A helical minibinder against a DJ-1/PfpI domain-containing protein

The target is a DJ-1/PfpI domain-containing protein, and the chain used here may be just one domain of it. Its binding site spans strands, loops and helices, with small hydrophobic patches set among charged side chains.

Target sequence: MVKKVLFITSNVGVEHDELIQPLEFLKGKGIEAIHAAEKTEPVQTVKSDKEPGPSYPPQVSLEQVSVEDYDILVIPGGTVNADTLRLNEHAHRIIQYFTDQNKPIAAICHAPWTLINAERIKDKNLTSYKSIRLDLENAGAHWTDEAVKRCNKGGWLLITSRCPDDIPQFNEAILSELNSL

Starting design, a 66-residue minibinder: NREALQRQLRFLRMLLASRRNRLEYLERLQRKGPSEAIAEFIAEARRVIAEDEQEIAEVERQLRQQ

In silico complex, binder last:
Amino acid sequence: MVKKVLFITSNVGVEHDELIQPLEFLKGKGIEAIHAAEKTEPVQTVKSDKEPGPSYPPQVSLEQVSVEDYDILVIPGGTVNADTLRLNEHAHRIIQYFTDQNKPIAAICHAPWTLINAERIKDKNLTSYKSIRLDLENAGAHWTDEAVKRCNKGGWLLITSRCPDDIPQFNEAILSELNSL
Amino acid sequence: NREALQRQLRFLRMLLASRRNRLEYLERLQRKGPSEAIAEFIAEARRVIAEDEQEIAEVERQLRQQ
Repeated sequence: MVKKVLFITSNVGVEHDELIQPLEFLKGKGIEAIHAAEKTEPVQTVKSDKEPGPSYPPQVSLEQVSVEDYDILVIPGGTVNADTLRLNEHAHRIIQYFTDQNKPIAAICHAPWTLINAERIKDKNLTSYKSIRLDLENAGAHWTDEAVKRCNKGGWLLITSRCPDDIPQFNEAILSELNSL
Repeated sequence: NREALQRQLRFLRMLLASRRNRLEYLERLQRKGPSEAIAEFIAEARRVIAEDEQEIAEVERQLRQQ
């Protein structure tokens, strides 16, 4: 039973370390980690939200990915990435599938914006990049300033973190959940 | 080089547009229900927008010199 993890992004502006470090961490543990993007074109990463980073080819598009094959959804941040991804209808479909199936979602930095637009944020206890706290609270979430926050309210697990400094804790929370499945 | 600067400029303009839209949202929240917390978020949003505008201007200057 090989566990499989799905990462979703837009094609521009994802925070490099928030995508690559969790992806490499999970692969190093023998976990299959797949990156889907809005389009199959290379994904342009950034560092510190705006410094150009390397580009990476995704394995599949959001439209074409078989969402039922995956155990955990991971959404990296980046202002442009999250602000773009939150409007994508296939991102909504993927998020809603995971929550409707009580499958975990892990979201870091600006990524919780996507949960607002997918209408899956109300009453969740979470964290995020600090600048979007009011967005989340106005959507009905309960924000705290923590390196990682876990919430099972509503029957599905949400794991959240704030920024690249929290990636070690974010990674360990994802791995801990995969090991309990 | 010129192509790298053009890509950087396009990205910075996307970032600025996203941040300006958010500032407009925060300003609407402040008008509906003024609070010190919202004002602090507005001040921070304006600061980062100003930094992005300065960076865009610098990239534009470099492009004119190519």

All structures here are predicted, and the binding outcomes are computed from them rather than measured.

The binder presents two helices. On the first, F11, M14 and L15 cover a surface that includes target V12, V46, T79 and V80. Further along, S18 hydrogen bonds to target D83, R19 and R22 form salt bridges with target D49 and D135, and Y25 hydrogen bonds to target N138. On the second helix, I38 and F41 rest against target L134, while D52 and E55 pair with target K50. Each trial makes substitutions in the best binder so far, called the parent, and is compared with it.

Trial 1 combines S18→G and L29→F, and predicted binding is greatly reduced. In the parent, S18 bonds to target D83 and L29 only grazes target N138. The variant cannot be placed reliably on the target, so its contacts are unknown. Glycine may leave a gap and loosen the first helix, or phenylalanine may crowd the edge of the site, but the trial cannot separate these effects. The starting design remains the parent.

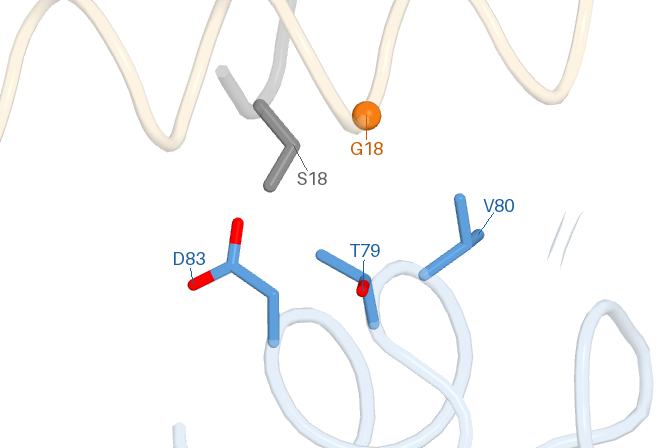
S18→G beside target T79, V80 and D83, with the old side chain in gray, the new one in orange and target residues in blue. Here and below, any dashes link polar atoms that lie close in one sampled model; the description keeps to bonds found in a majority of the models.

Trial 2 makes F11→I, which is predicted to strengthen binding. The phenylalanine touches target V12, G13, V46, K50 and V80, whereas isoleucine settles on the strand residues Q44, V46 and P52. Nearby, binder R7, Q8 and L15 gain contacts with target Q44, P52 and D49, respectively, although F41 loses touch with target R133. The smaller side chain probably lets this end of the helix fit the strands more closely. This design becomes the parent.

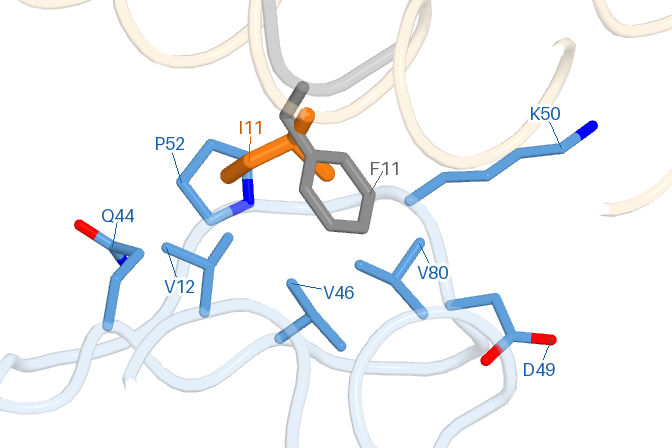
F11→I among target V12, Q44, V46, K50, P52 and V80.

In trial 3, R7→L, A37→K and E55→D together score above the parent. On the first helix, leucine keeps the arginine's contacts with target Q44 and P52 without carrying a charge. On the second, K37 forms a salt bridge with target E137 where alanine has no lasting contact, though it also approaches the positive target R133. D55 retains the salt bridge to target K50 but loses the glutamate's packing against it. The new ion pair and the nonpolar cover at position 7 are both plausible contributors, and neither is isolated. All three substitutions are carried forward.

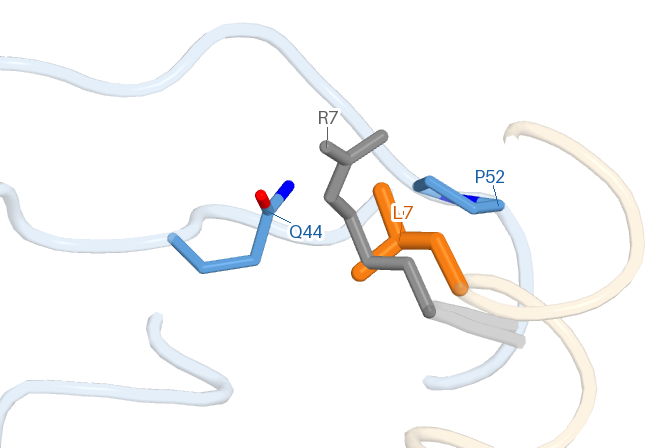
R7→L against target Q44 and P52.

Trial 4 introduces Q8→R and leaves predicted binding unchanged. This first-helix position stays against target P52, and its hydrogen bond to target E51 becomes a salt bridge. Binder R19 also comes near the like charge of target K50. That repulsion may offset the gain, or an exposed ion pair may be worth little more than the bond it replaces. The parent is kept.

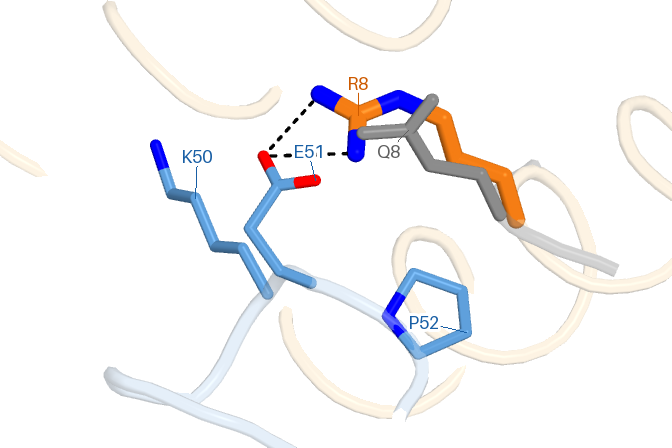
Q8→R near target K50, E51 and P52.

With S18→V in trial 5, the design scores level with the parent. Valine gives up the hydrogen bond to target D83 but still touches that residue and adds contact with target V80, while binder R19 again nears target K50. The serine hydroxyl thus seems dispensable when a small side chain fills the space. The substitution is not retained.

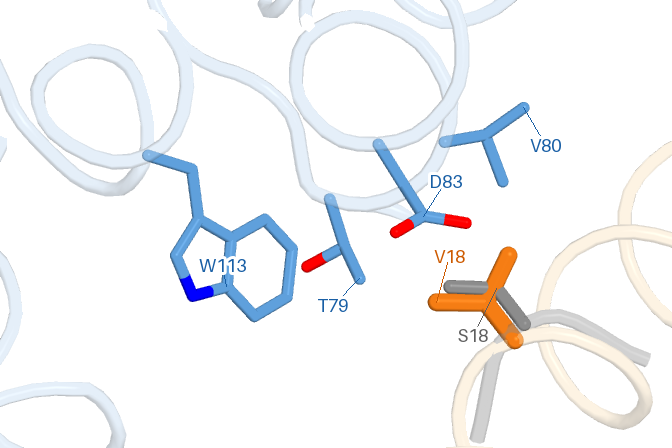
S18→V with target T79, V80, D83 and W113.

Trial 6, G33→A, makes no appreciable difference to predicted binding. The position lies in the loop between the binder's helices, and neither residue has a persistent contact with the target. The loop appears to tolerate the added methyl group, and the parent keeps its glycine.

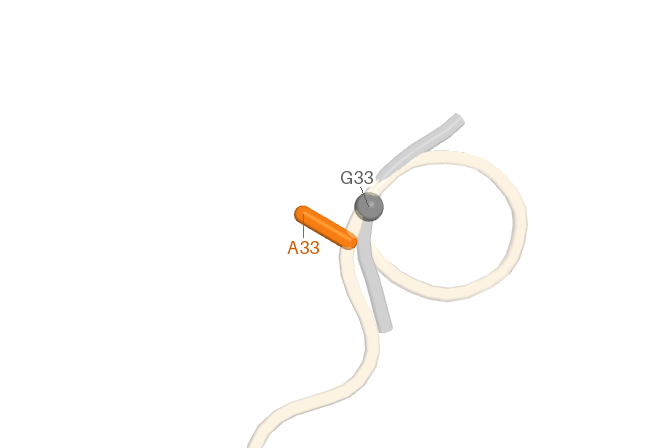
G33→A, with no target residue close enough to be drawn.

Trial 7 pairs Q8→R with R22→H, and predicted binding is improved. R8 again forms a salt bridge with target E51. At position 22 on the first helix, arginine pairs with target D135 and bonds to the backbone of target S131; histidine instead lies against target W113 and D135 and hydrogen bonds to the latter. Binder L26 now reaches target L134, and F41 regains target R133. Since Q8→R alone is neutral in the same parent, the gain most likely comes from histidine, though cooperation between the two is not excluded. Its compact ring may let neighbouring side chains close in while still giving the aspartate a polar partner. Both substitutions enter the parent.

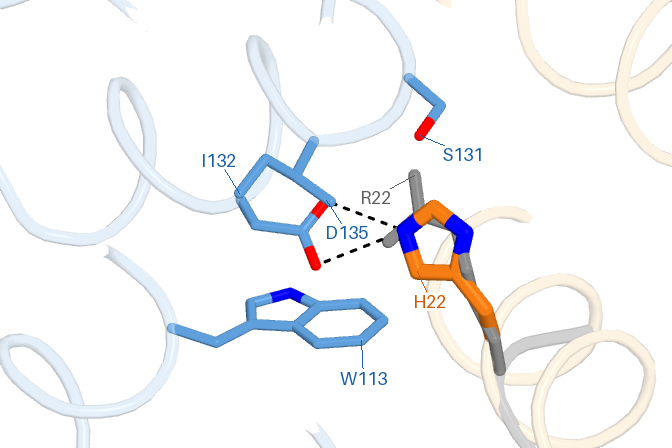
R22→H beside target W113, S131, I132 and D135.

Trial 8 tests M14→L with L26→A, both on the first helix, and predicted binding holds steady. Leucine covers target V12 and V80 as methionine does. Alanine largely withdraws from target L134, but binder L29 moves into contact there, which may compensate; F41 also slips away from target R133. Neither substitution is kept.

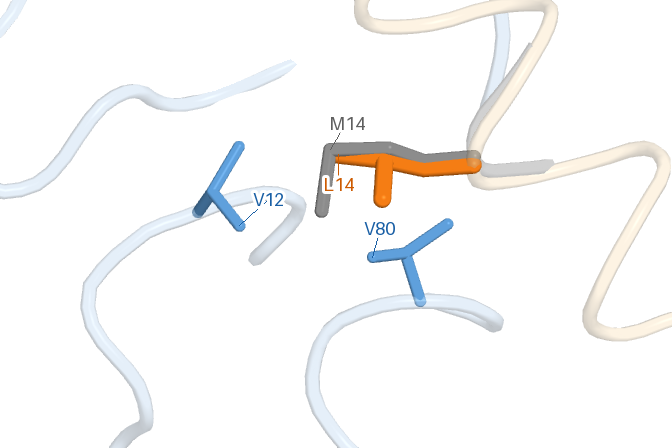
M14→L over target V12 and V80.

Trial 9 repeats S18→V, now in the parent containing H22, and predicted binding is unchanged. Valine nestles among target T79, V80, D83 and W113, while serine touches and bonds to D83. Broader nonpolar contact apparently just balances the lost hydrogen bond, so more contact need not mean a better design. Serine stays.

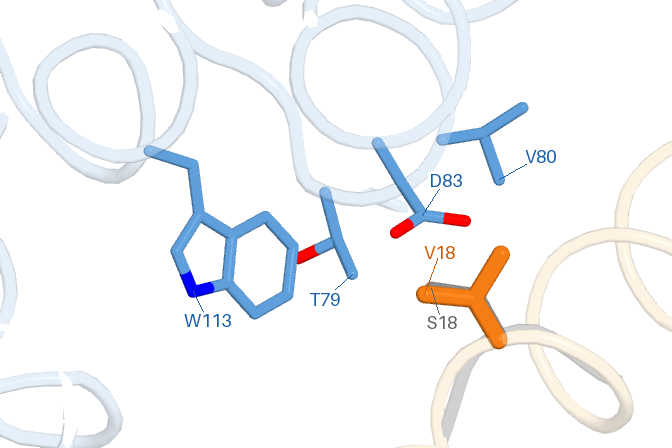
S18→V amid target T79, V80, D83 and W113.

Trial 10 brings I11→L, K37→L and E51→L into the binder and scores about the same as the parent. L11 keeps target V46 and P52 and exchanges K50 for Q44. L37 still touches target L134, but loses both the attraction to target E137 and the repulsion from target R133, which may roughly cancel. Binder position 51, on the second helix, only brushes target K50 in either form. The parent stands.

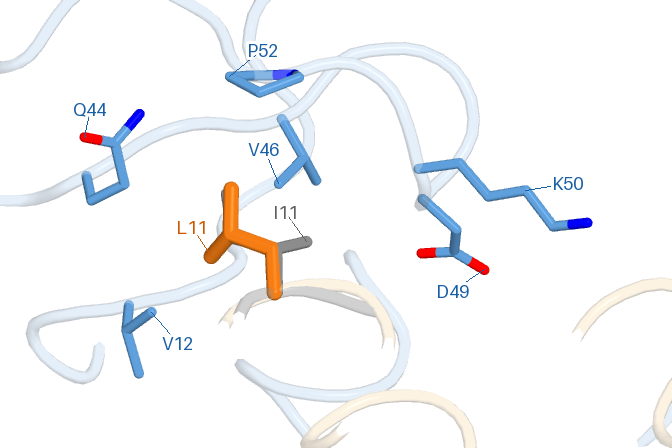
I11→L near target Q44, V46, K50 and P52.

In trial 11, L12→Q, K37→F and F41→L are predicted to weaken binding. Glutamine loses most of the contact that binder L12 makes with target K50, and the salt bridge from binder D52 to that lysine disappears. F37 touches target L134 but cannot pair with E137. L41 reaches only target L134, where the aromatic ring also spans S131 and R133. Elsewhere, binder L29 replaces L26 against target L134, and I11 picks up target Q44. Thinner coverage around target K50 and beneath position 41 is a reasonable explanation, although no single substitution can be blamed. All three are discarded.

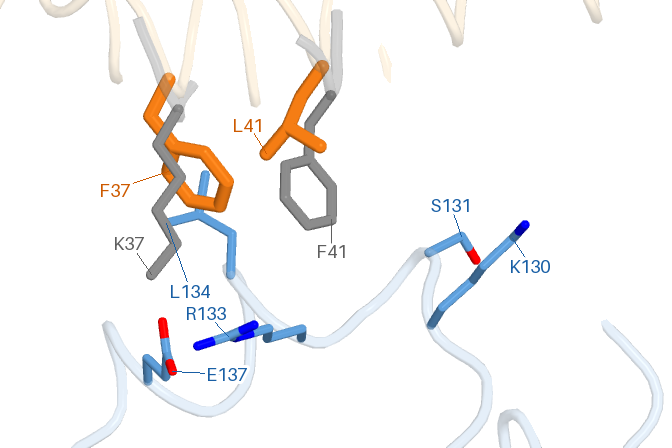
F41→L and K37→F facing target K130, S131, R133, L134 and E137.

Trial 12 joins Q6→E to M14→L, with no evident effect on predicted binding. Position 6 on the first helix stays clear of the target with either side chain, and leucine again takes over the contacts with target V12 and V80. This valine patch seems to accept either hydrophobic residue. The parent is retained.

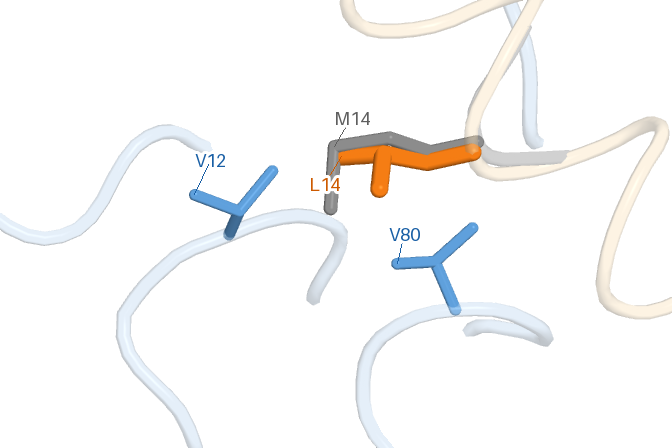
M14→L next to target V12 and V80.

Trial 13 makes L7→V, H22→Y and I38→M, and the design scores below the parent. The shorter V7 keeps target P52 but loses Q44, which binder I11 now touches. Tyrosine still lies against target W113 and D135, but its hydrogen bond goes to the backbone of target S131 instead of to D135. M38 preserves contact with target L134, while binder L26 loses it. The longer ring may undo the close fit that histidine allows, though the other substitutions could share responsibility. None is carried forward.

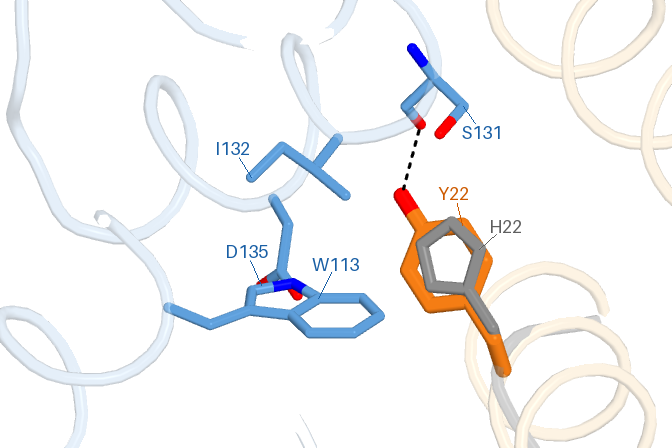
H22→Y with target W113, S131, I132 and D135.

After R8→N in trial 14, predicted binding is essentially the same. Asparagine remains against target P52 and gives up the salt bridge to target E51. As in trial 4, that ion pair appears to add little, perhaps because water competes for both charges. R8 remains in the parent.

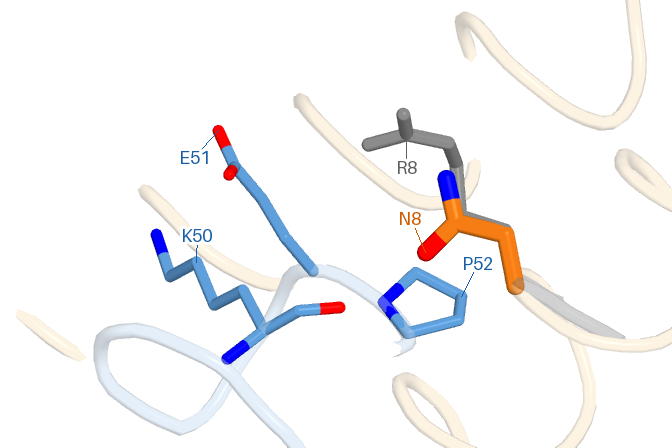
R8→N beside target K50, E51 and P52.

Trial 15 combines Q6→E, P34→G and K37→Q and scores on a par with the parent. Neither position 6 nor loop position 34 engages the target before or after. Q37 keeps contact with target L134 while shedding both the salt bridge to target E137 and the unfavourable charge near R133, again consistent with opposing effects that cancel. These substitutions are set aside.

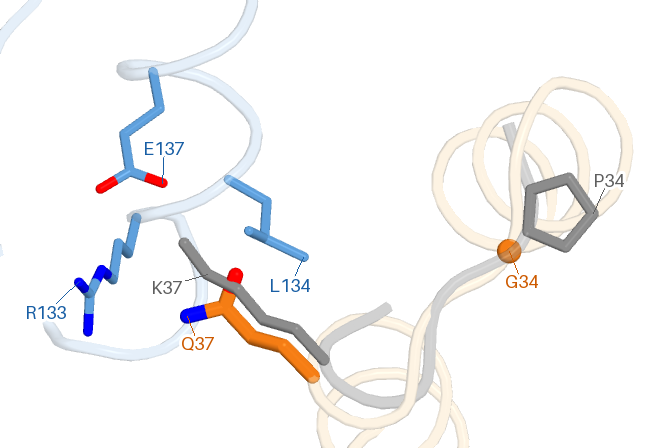
K37→Q and P34→G with target R133, L134 and E137.

Trial 16 introduces R8→F and K37→R, and predicted binding is unchanged. Phenylalanine lies across target E51 and P52, replacing an ion pair with surface contact. R37 has the same mixed relationship with target E137 and R133 as lysine, but no longer touches L134. Both positions appear permissive, and the parent stays as it is.

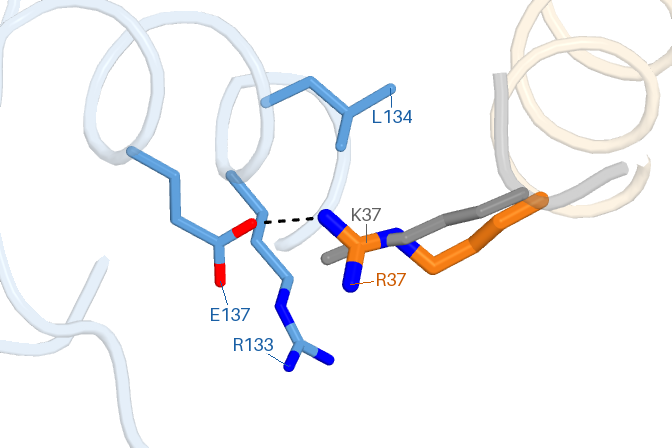
K37→R near target R133, L134 and E137.

With H22→L and F41→Y in trial 17, predicted binding is reduced. Leucine only skims target S131 and D135, losing the histidine's hydrogen bond and its contact with target W113. Tyrosine preserves the phenylalanine's contacts with target S131, R133 and L134. The contacts point to position 22 as the likelier cause, although a cost from the added hydroxyl at 41 cannot be ruled out. Neither substitution is adopted.

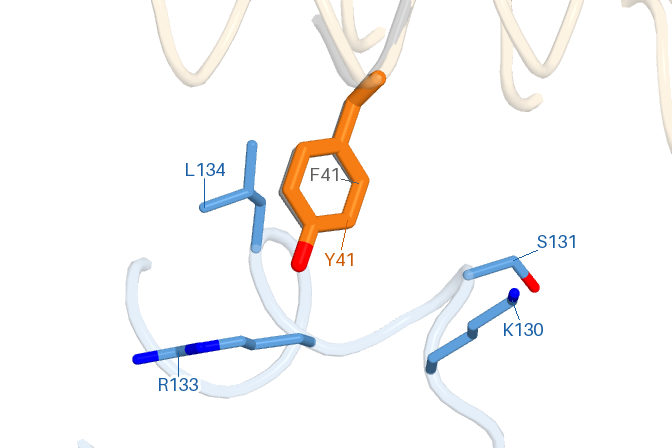
F41→Y against target K130, S131, R133 and L134.

The best design overall is the one from trial 7, carrying R7→L, Q8→R, F11→I, R22→H, A37→K and E55→D. It scores far above the starting design, and its interface is predicted with confidence.

Final sequence: NREALQLRLRILRMLLASRRNHLEYLERLQRKGPSEKIAEFIAEARRVIAEDEQDIAEVERQLRQQ

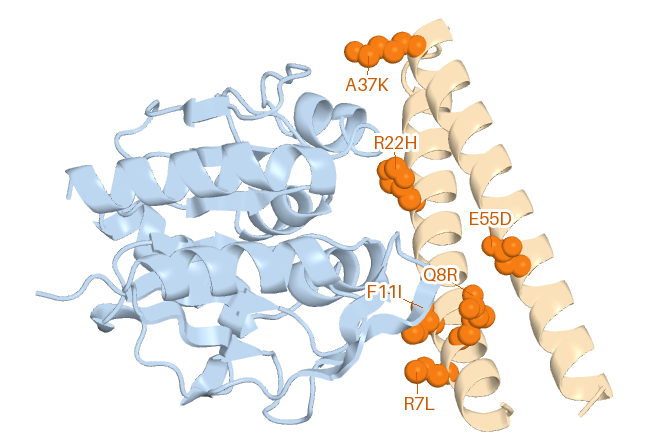
The whole final complex, with the target in pale blue, the binder in pale orange and the side chains that differ from the start as orange spheres.

Against this target, the predictions favor a first helix that lays aliphatic side chains along the strands and the neighbouring valine patch: leucine at binder positions 7, 12 and 15, isoleucine or leucine rather than phenylalanine at 11, and methionine or leucine at 14. Position 18 suits a small residue, serine or valine, facing target D83. At 22 they favor histidine, a compact polar ring that both touches target W113 and bonds to D135. On the second helix, the best design keeps I38 and the aromatic F41 over target L134, with acidic residues at 52 and 55 beside target K50. Binder L15, R19 and Y25 also line the interface but are never varied, so their importance is untested.

Binder positions 6, 8, 33, 34 and 37 tolerate change, and the peripheral salt bridges from 8 and 37 can be lost at little predicted cost. The substitutions to avoid, with the caution that each is seen only in combination, are glycine at 18 with phenylalanine at 29, tyrosine or leucine at 22, and those that thin the packing: valine at 7, glutamine at 12 and leucine at 41.